# Tuning a minibinder against ribonuclease P protein component 4

The surface this binder covered on ribonuclease P protein component 4 spanned helices, a small β-sheet and the loops around them, with hydrophobic side chains set among many arginines and lysines.

Target sequence: MGFKVKRRRIDKRSVAEELMKLMTLSLNHGGNLKLADRYVELARGLSMKSRVRITKRMKHFICRGCKRVLIPGVTARFRVRTKREKHIAVTCLRCGHIHRRILP

The starting point was an 83-residue helical minibinder: MIKKREFKSFARIALKWLNKVLESTGSEIAKKAIEVIENIMNGESSPSELEEVIDELADDEDDDEVFEDVIPVYLFLRDDDDE

Computed backbone of the complex, before any changes:
Amino acid sequence: MGFKVKRRRIDKRSVAEELMKLMTLSLNHGGNLKLADRYVELARGLSMKSRVRITKRMKHFICRGCKRVLIPGVTARFRVRTKREKHIAVTCLRCGHIHRRILP
Amino acid sequence: MIKKREFKSFARIALKWLNKVLESTGSEIAKKAIEVIENIMNGESSPSELEEVIDELADDEDDDEVFEDVIPVYLFLRDDDDE
């Protein structure tokens, strides 16, 4: 079983750059959602295999309900709400999951 | 340094979206958002200056398209991975 050894010198910085590239590609493919979602699948798989976390910044664009890409204006709605507390609401238009973040 | 490179990649996507809104609507808020993001990319403004743009969007119910394009940039900038 020598195949895993070929990849034991995983440079975590290089992996983090690849994760960013995959997420960027996903966000640019609003016209081909299957491909956009495939890029997120690849990023999540690389993250698990390499043990390099997808950053919080990039995770804002992955739906916690359906695990598909949140593309502003295409698959997700981003809004600022000021009633009660100022917060950002991100609604996945595909599964309906709502992600809320309180503004400081 | 790596943070600036990641921001520049994401900012280009946001600028592409905002320029499309500006071309189709002439929105002054979109124009201001583009200017602020470009200044942040050049190191001439801090990311917190997007908060004023966000506040203007919260006050203007008719600029829904600009909400879609500015809020993601703000979220990206405000979630600092360095602690």
């Amino acid at each position: 079983m020598g195949f895993k050894v070929k990849r034991r010198r995983i440079d975590k910085r290089s992996v983090a750059e690849e994760l960013m590239k995959l997420m960027t590609l996903s966000l640019n493919h609003g016209g081909n959602l299957k491909l956009a979602d495939r890029y997120v699948e690849l990023a999540r798989g690389l993250s698990m295999k390499s043990r390099v976390r997808i950053t919080k910044r990039m995770k804002h664009f992955i739906c916690r309900g359906c695990k598909r890409v949140l593309i502003p204006g295409v698959t997700a709605r981003f809004r600022v709400r000021t009633k009660r507390e100022k917060h950002i609401a991100v609604t996945c238009l595909r599964c309906g999951h709502i992600h809320r973040r309180i503004l400081p | 340094m790596i943070k600036k490179r990641e921001f520049k990649s994401f900012a280009r996507i946001a600028l592409k979206w905002l320029n499309k809104v500006l071309e189709s609507t002439g929105s002054e808020i979109a124009k201001k958002a583009i200017e602020v993001i470009e200044n942040i990319m050049n190191g001439e403004s801090s990311p917190s200056e997007l908060e004023e743009v966000i506040d203007e969007l919260a006050d203007d119910e008719d600029d829904d398209e600009v909400f879609e394009d500015v809020i993601p940039v703000y979220l990206f900038l405000r979630d600092d991975d360095d602690e």

Nothing was measured experimentally; all structures and binding effects were computational predictions. A script chose the mutations, and each design was built on and compared with the best so far, called the template.

## 1. I2A

Computationally, the binder carrying I2A bound comparably to the starting template. The mutation shortened a hydrophobic side chain in the binder's N-terminal loop. Neither version docked reliably enough for its contacts to be read, and the starting sequence stayed.

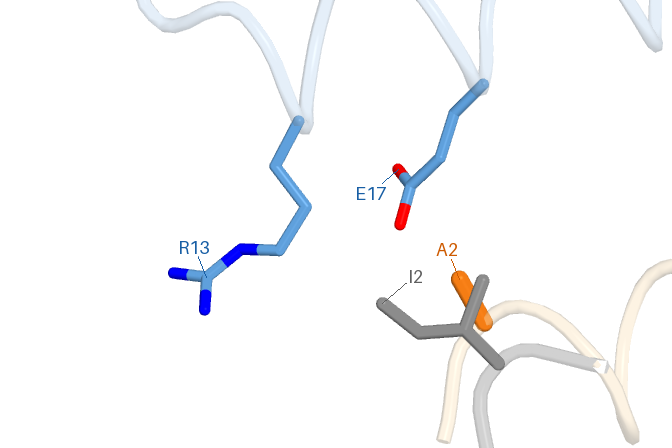
I2A near target R13 and E17, with the old side chain gray, the new one orange and target residues blue. Dashes in these pictures mark polar contacts in a single prediction; a bond that most other predictions lack is treated as absent in the text.

## 2. E68D + D80M

Honestly, the E68D + D80M mutant looked like an improvement in the prediction, and it became the template. The binder now had a credible placement. D68, in helix 4, lay against target P72 and G73, hydrogen-bonded to the backbone of target F78 and formed a salt bridge with target R79. Binder loop residue M80 only grazed target R57. The contacts pointed toward the aspartate, but neither mutation was tested alone.

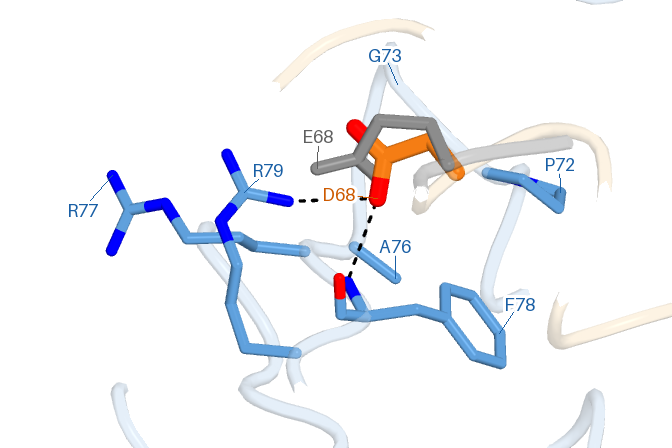
E68D with target P72, G73, F78 and R79.

## 3. E51R

The E51R variant was predicted to associate with the target more readily than the template, and was carried forward. The helix 3 glutamate had scarcely reached target P104, whereas arginine hydrogen-bonded to that residue's backbone and rested on target L103. Its extra length and hydrogen-bond donors probably outweighed the nearby positive charge of target K86. A like-charge approach between binder R78 and target R101 also disappeared.

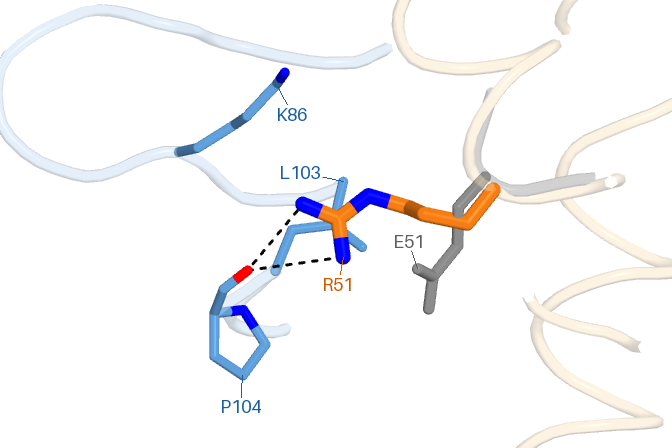
E51R with target K86, L103 and P104.

## 4. E6P + P72K + L75I

Computationally, the binder carrying E6P + P72K + L75I bound far less favorably than the template, and was dropped. It no longer had a dependable placement. In helix 1, E6 had touched target M20 and paired with target R57. In helix 4, P72 had sat against target F61, P72 and F78, and L75 against target H60, F78, I88 and R101. A new proline in a helix, a charge on a hydrophobic patch or a β-branched side chain could each have done the damage.

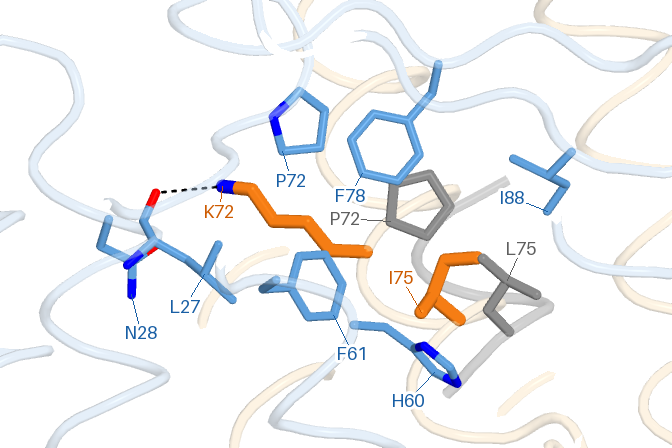
L75I and P72K with target H60, F61, P72, F78 and I88.

## 5. L75Y

The L75Y mutant looked like a large step backward in the model, so leucine stayed. This single helix 4 mutation left the docking uncertain. Leucine had fitted among target H60, F78, I88 and R101, and that pocket probably could not accommodate a rigid ring with a polar tip.

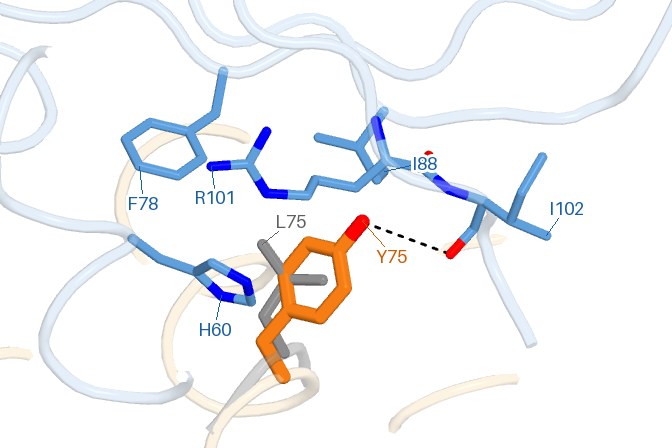
L75Y with target H60, F78, I88 and R101.

## 6. F10H + D79G

The F10H + D79G variant was predicted to associate about as readily as the template, which was retained. In helix 1, F10 had contacted target L27 and F61; histidine instead met target M20 and hydrogen-bonded to target R57. Glycine in the binder's C-terminal loop gave up D79's salt bridge to target K56 and hydrogen bond to target H60. Either those interactions were worth little, or gains and losses cancelled.

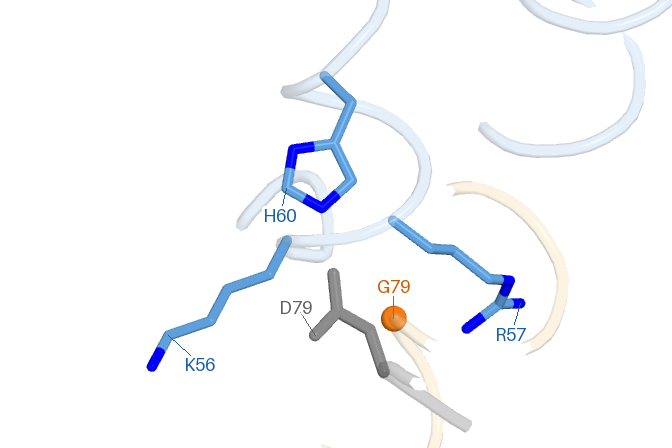
D79G with target K56, R57 and H60.

## 7. F67H

Computationally, the binder carrying F67H bound more favorably than the template and replaced it. The helix 4 phenylalanine had leaned on target R79 and V80, while histidine kept only R79. Meanwhile binder D64 gained a salt bridge to target R79 and binder I71 reached target V80, although binder W17 left target P72. The smaller, more polar ring may have let its neighbors settle against the strand.

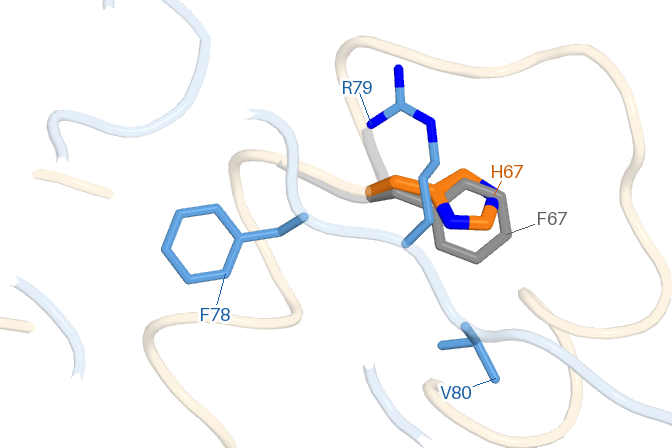
F67H with target F78, R79 and V80.

## 8. I71A

The I71A mutant looked like an improvement in the prediction and was kept. In helix 4, isoleucine had touched target F78, R79, V80 and I88; alanine retained F78 and I88. Binder I54 now met target V80, and binder R51 and H67 gained hydrogen bonds to the target backbone at L103 and V80, respectively. Removing bulk plausibly allowed helices 3 and 4 to seat better.

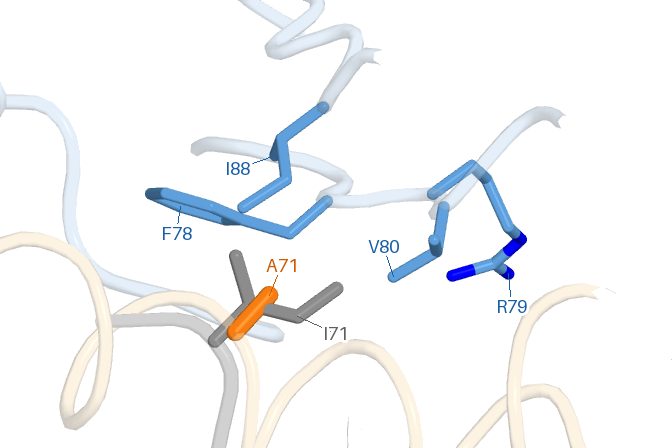
I71A with target F78, R79, V80 and I88.

## 9. A14Q

The A14Q variant was expected to associate about as readily as the template, and was not adopted. The helix 1 alanine had no persistent partner, and glutamine merely brushed target P72. Nearby, binder S9 gained a hydrogen bond to target N28 while binder E6 lost its salt bridge to target R57, part of what seemed an even trade.

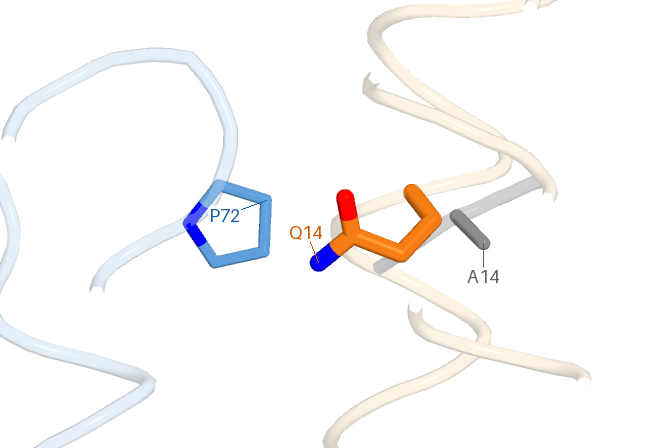
A14Q with target P72.

## 10. E56D + P72S

Computationally, the binder carrying E56D + P72S bound less favorably than the template, and was set aside. Position 56, in helix 3, stayed off the interface. In helix 4, serine touched the same target residues as proline had: F61, P72 and F78. A small polar side chain may have suited that hydrophobic patch poorly, but this design could not separate the mutations.

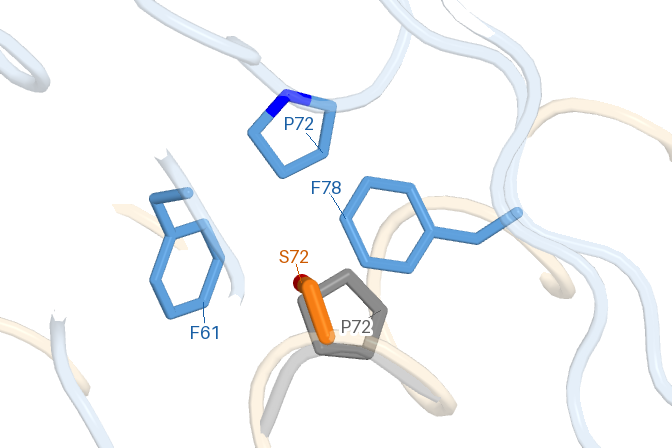
Binder P72S with target F61, P72 and F78.

## 11. D64Q

Honestly, the D64Q mutant looked like a wash in the model, and the template stood. The helix 4 aspartate had formed a salt bridge with target R79. Glutamine hydrogen-bonded to that arginine and to the target F78 backbone, and lay against target R77. These neutral interactions apparently made up for the lost charge pairing, including binder D68's bridge to the same R79.

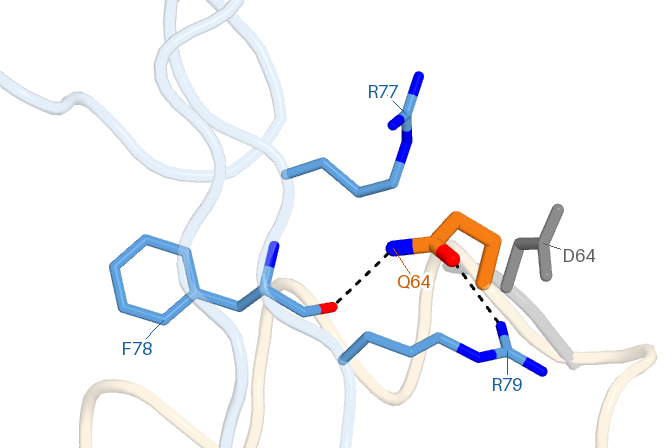
D64Q with target R77, F78 and R79.

## 12. A33G + E56D + F76L

The A33G + E56D + F76L variant was predicted to associate more readily than the template, and all three mutations went forward. Positions 33 and 56, in helices 2 and 3, made no lasting target contact. In helix 4, F76 had rested on target M20, R57 and M58; leucine met target F61 and used its own backbone to hydrogen-bond to R57. Binder F10 shifted from target F61 onto R57 and M58. This repacking made F76L the likeliest contributor, though it was never isolated.

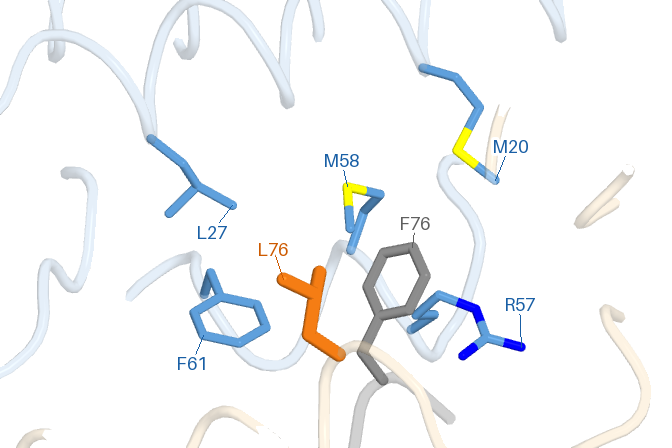
F76L with target M20, R57, M58 and F61.

## 13. P72S

Computationally, the binder carrying P72S alone bound less favorably than the template, so proline remained. Serine still touched target P72 and F78 but lost F61, and binder D62 let go of target R79. Proline's nonpolar ring seemed the better match for this aromatic patch, which could also account for design 10.

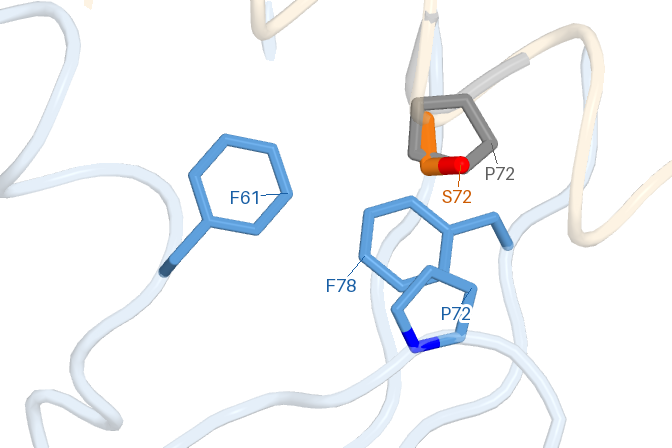
Binder P72S beside target F61, P72 and F78.

## 14. H67R + R78H

The H67R + R78H mutant looked like a large step backward in the prediction, and was discarded. In helix 4, arginine still touched target V80 but lacked histidine's hydrogen bond to that backbone and its contact with target R79. Binder loop residue 78 traded a backbone hydrogen bond with target R57 for contact with target P104. Helix 3 also lost interactions with target V80, K86 and P104. Added positive charge near target R79 was a plausible culprit, although either mutation could have been responsible.

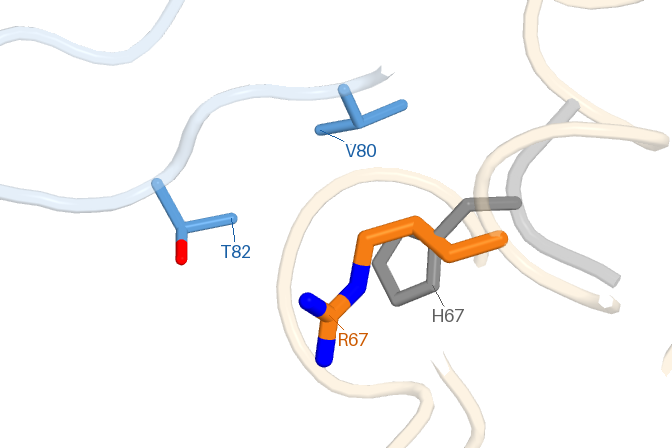
H67R with target V80 and T82, the old binder superposed on the new pose.

## 15. S9E + D64Q + R78P

The S9E + D64Q + R78P variant was predicted to associate far less readily than the template, and went no further. In helix 1, E9 reached target M20, where serine had lacked a partner. Q64 replaced salt bridges to target R77 and R79 with hydrogen bonds along that strand, and P78 lost the binder's backbone hydrogen bond to target R57. Since D64Q had been neutral on an earlier template, suspicion fell mainly on the other two.

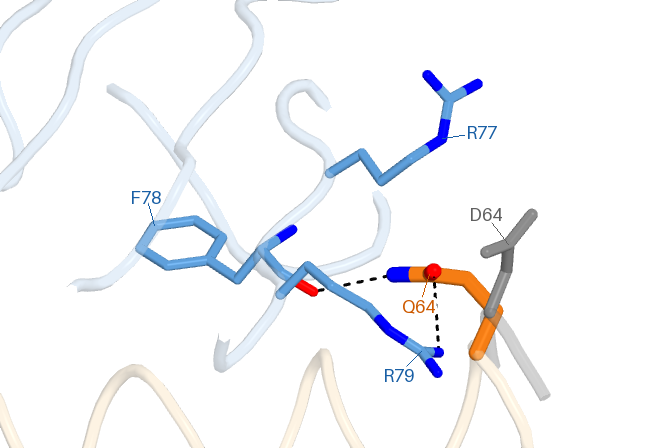
D64Q beside target R77, F78 and R79.

## 16. M1I + I13V + L75F

Computationally, the binder carrying M1I + I13V + L75F bound less favorably than the template, and was not kept. The N-terminal residue stayed clear of the target. In helix 1, I13 had covered target T24, L27 and N28, whereas the shorter valine only skimmed T24 and N28. F75 kept leucine's partners and added target V90. Thinner packing at 13 or crowding at 75 could have explained the decline.

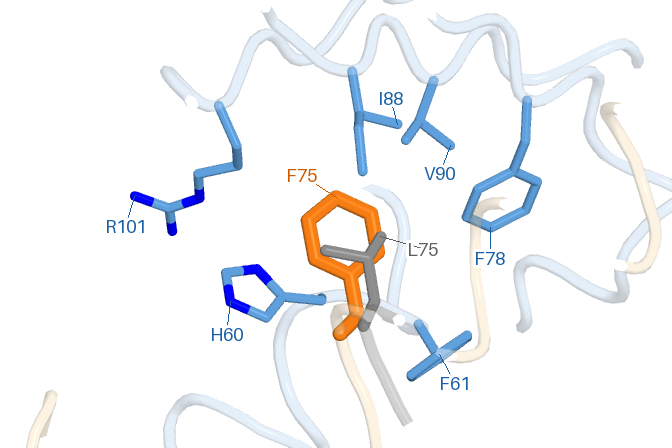
L75F with target H60, F61, F78, I88, V90 and R101.

## 17. S9E

The S9E mutant looked like a step backward in the model, so serine stayed. Glutamate again gave this helix 1 position a contact with target M20, but binder I54 and L57 left target V80, and binder A58 left target K86. The local gain may have tilted helix 3 away from the target.

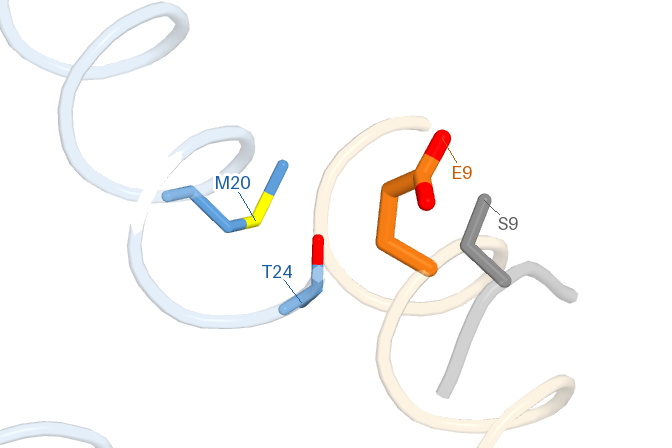
S9E with target M20 and T24.

## 18. D62L

The D62L variant was predicted to associate far less readily than the template, and was rejected. From the loop before helix 4, aspartate had held target R79 through a salt bridge and a backbone hydrogen bond; leucine found no stable partner. Binder D64 and D68 picked up interactions with that arginine, yet helix 3 lost contacts with target V80, K86 and P104. D62 therefore seemed to help position the binder as well as supply charge.

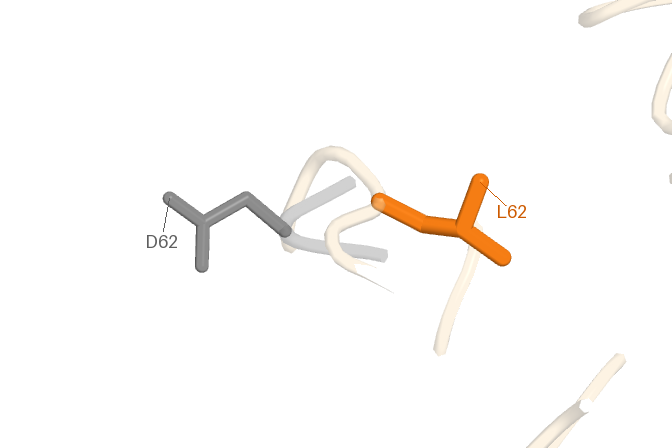
D62L, with the old binder superposed on the new pose and no target residue near enough to draw.

## What the target wanted

The best binder was design 12, predicted to bind far better than the start and with a confidently modelled interface. It carried A33G + E51R + E56D + F67H + E68D + I71A + F76L + D80M.

Final sequence: MIKKREFKSFARIALKWLNKVLESTGSEIAKKGIEVIENIMNGESSPSELREVIDDLADDEDDDEVHDDVAPVYLLLRDMDDE

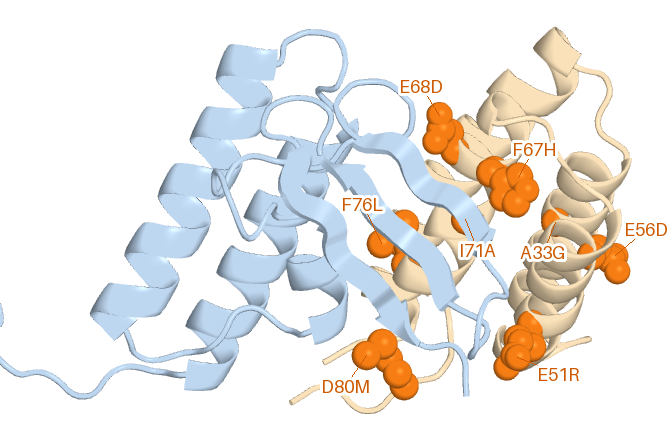
The final complex, with the target pale blue, the binder pale orange and side chains that differ from the start as orange spheres.

The predictions favored compact nonpolar side chains at the center of helix 4: binder A71, P72, L75 and L76, over target F61, F78 and I88. Beside them, they favored acidic binder residues at 62, 64 and 68 facing target R77 and R79, although 64 tolerated glutamine. Binder H67, D68 and R51 hydrogen-bonded to the target backbone, while hydrophobic F10 and I13 covered the target's helices.

The clearest things to avoid in the binder were tyrosine at 75, leucine at 62, serine at 72 and glutamate at 9. Several poorer designs gained local contacts while loosening helix 3, so the predictions seemed to favor side chains that fitted their own site and also left that helix seated against target V80, K86 and P104.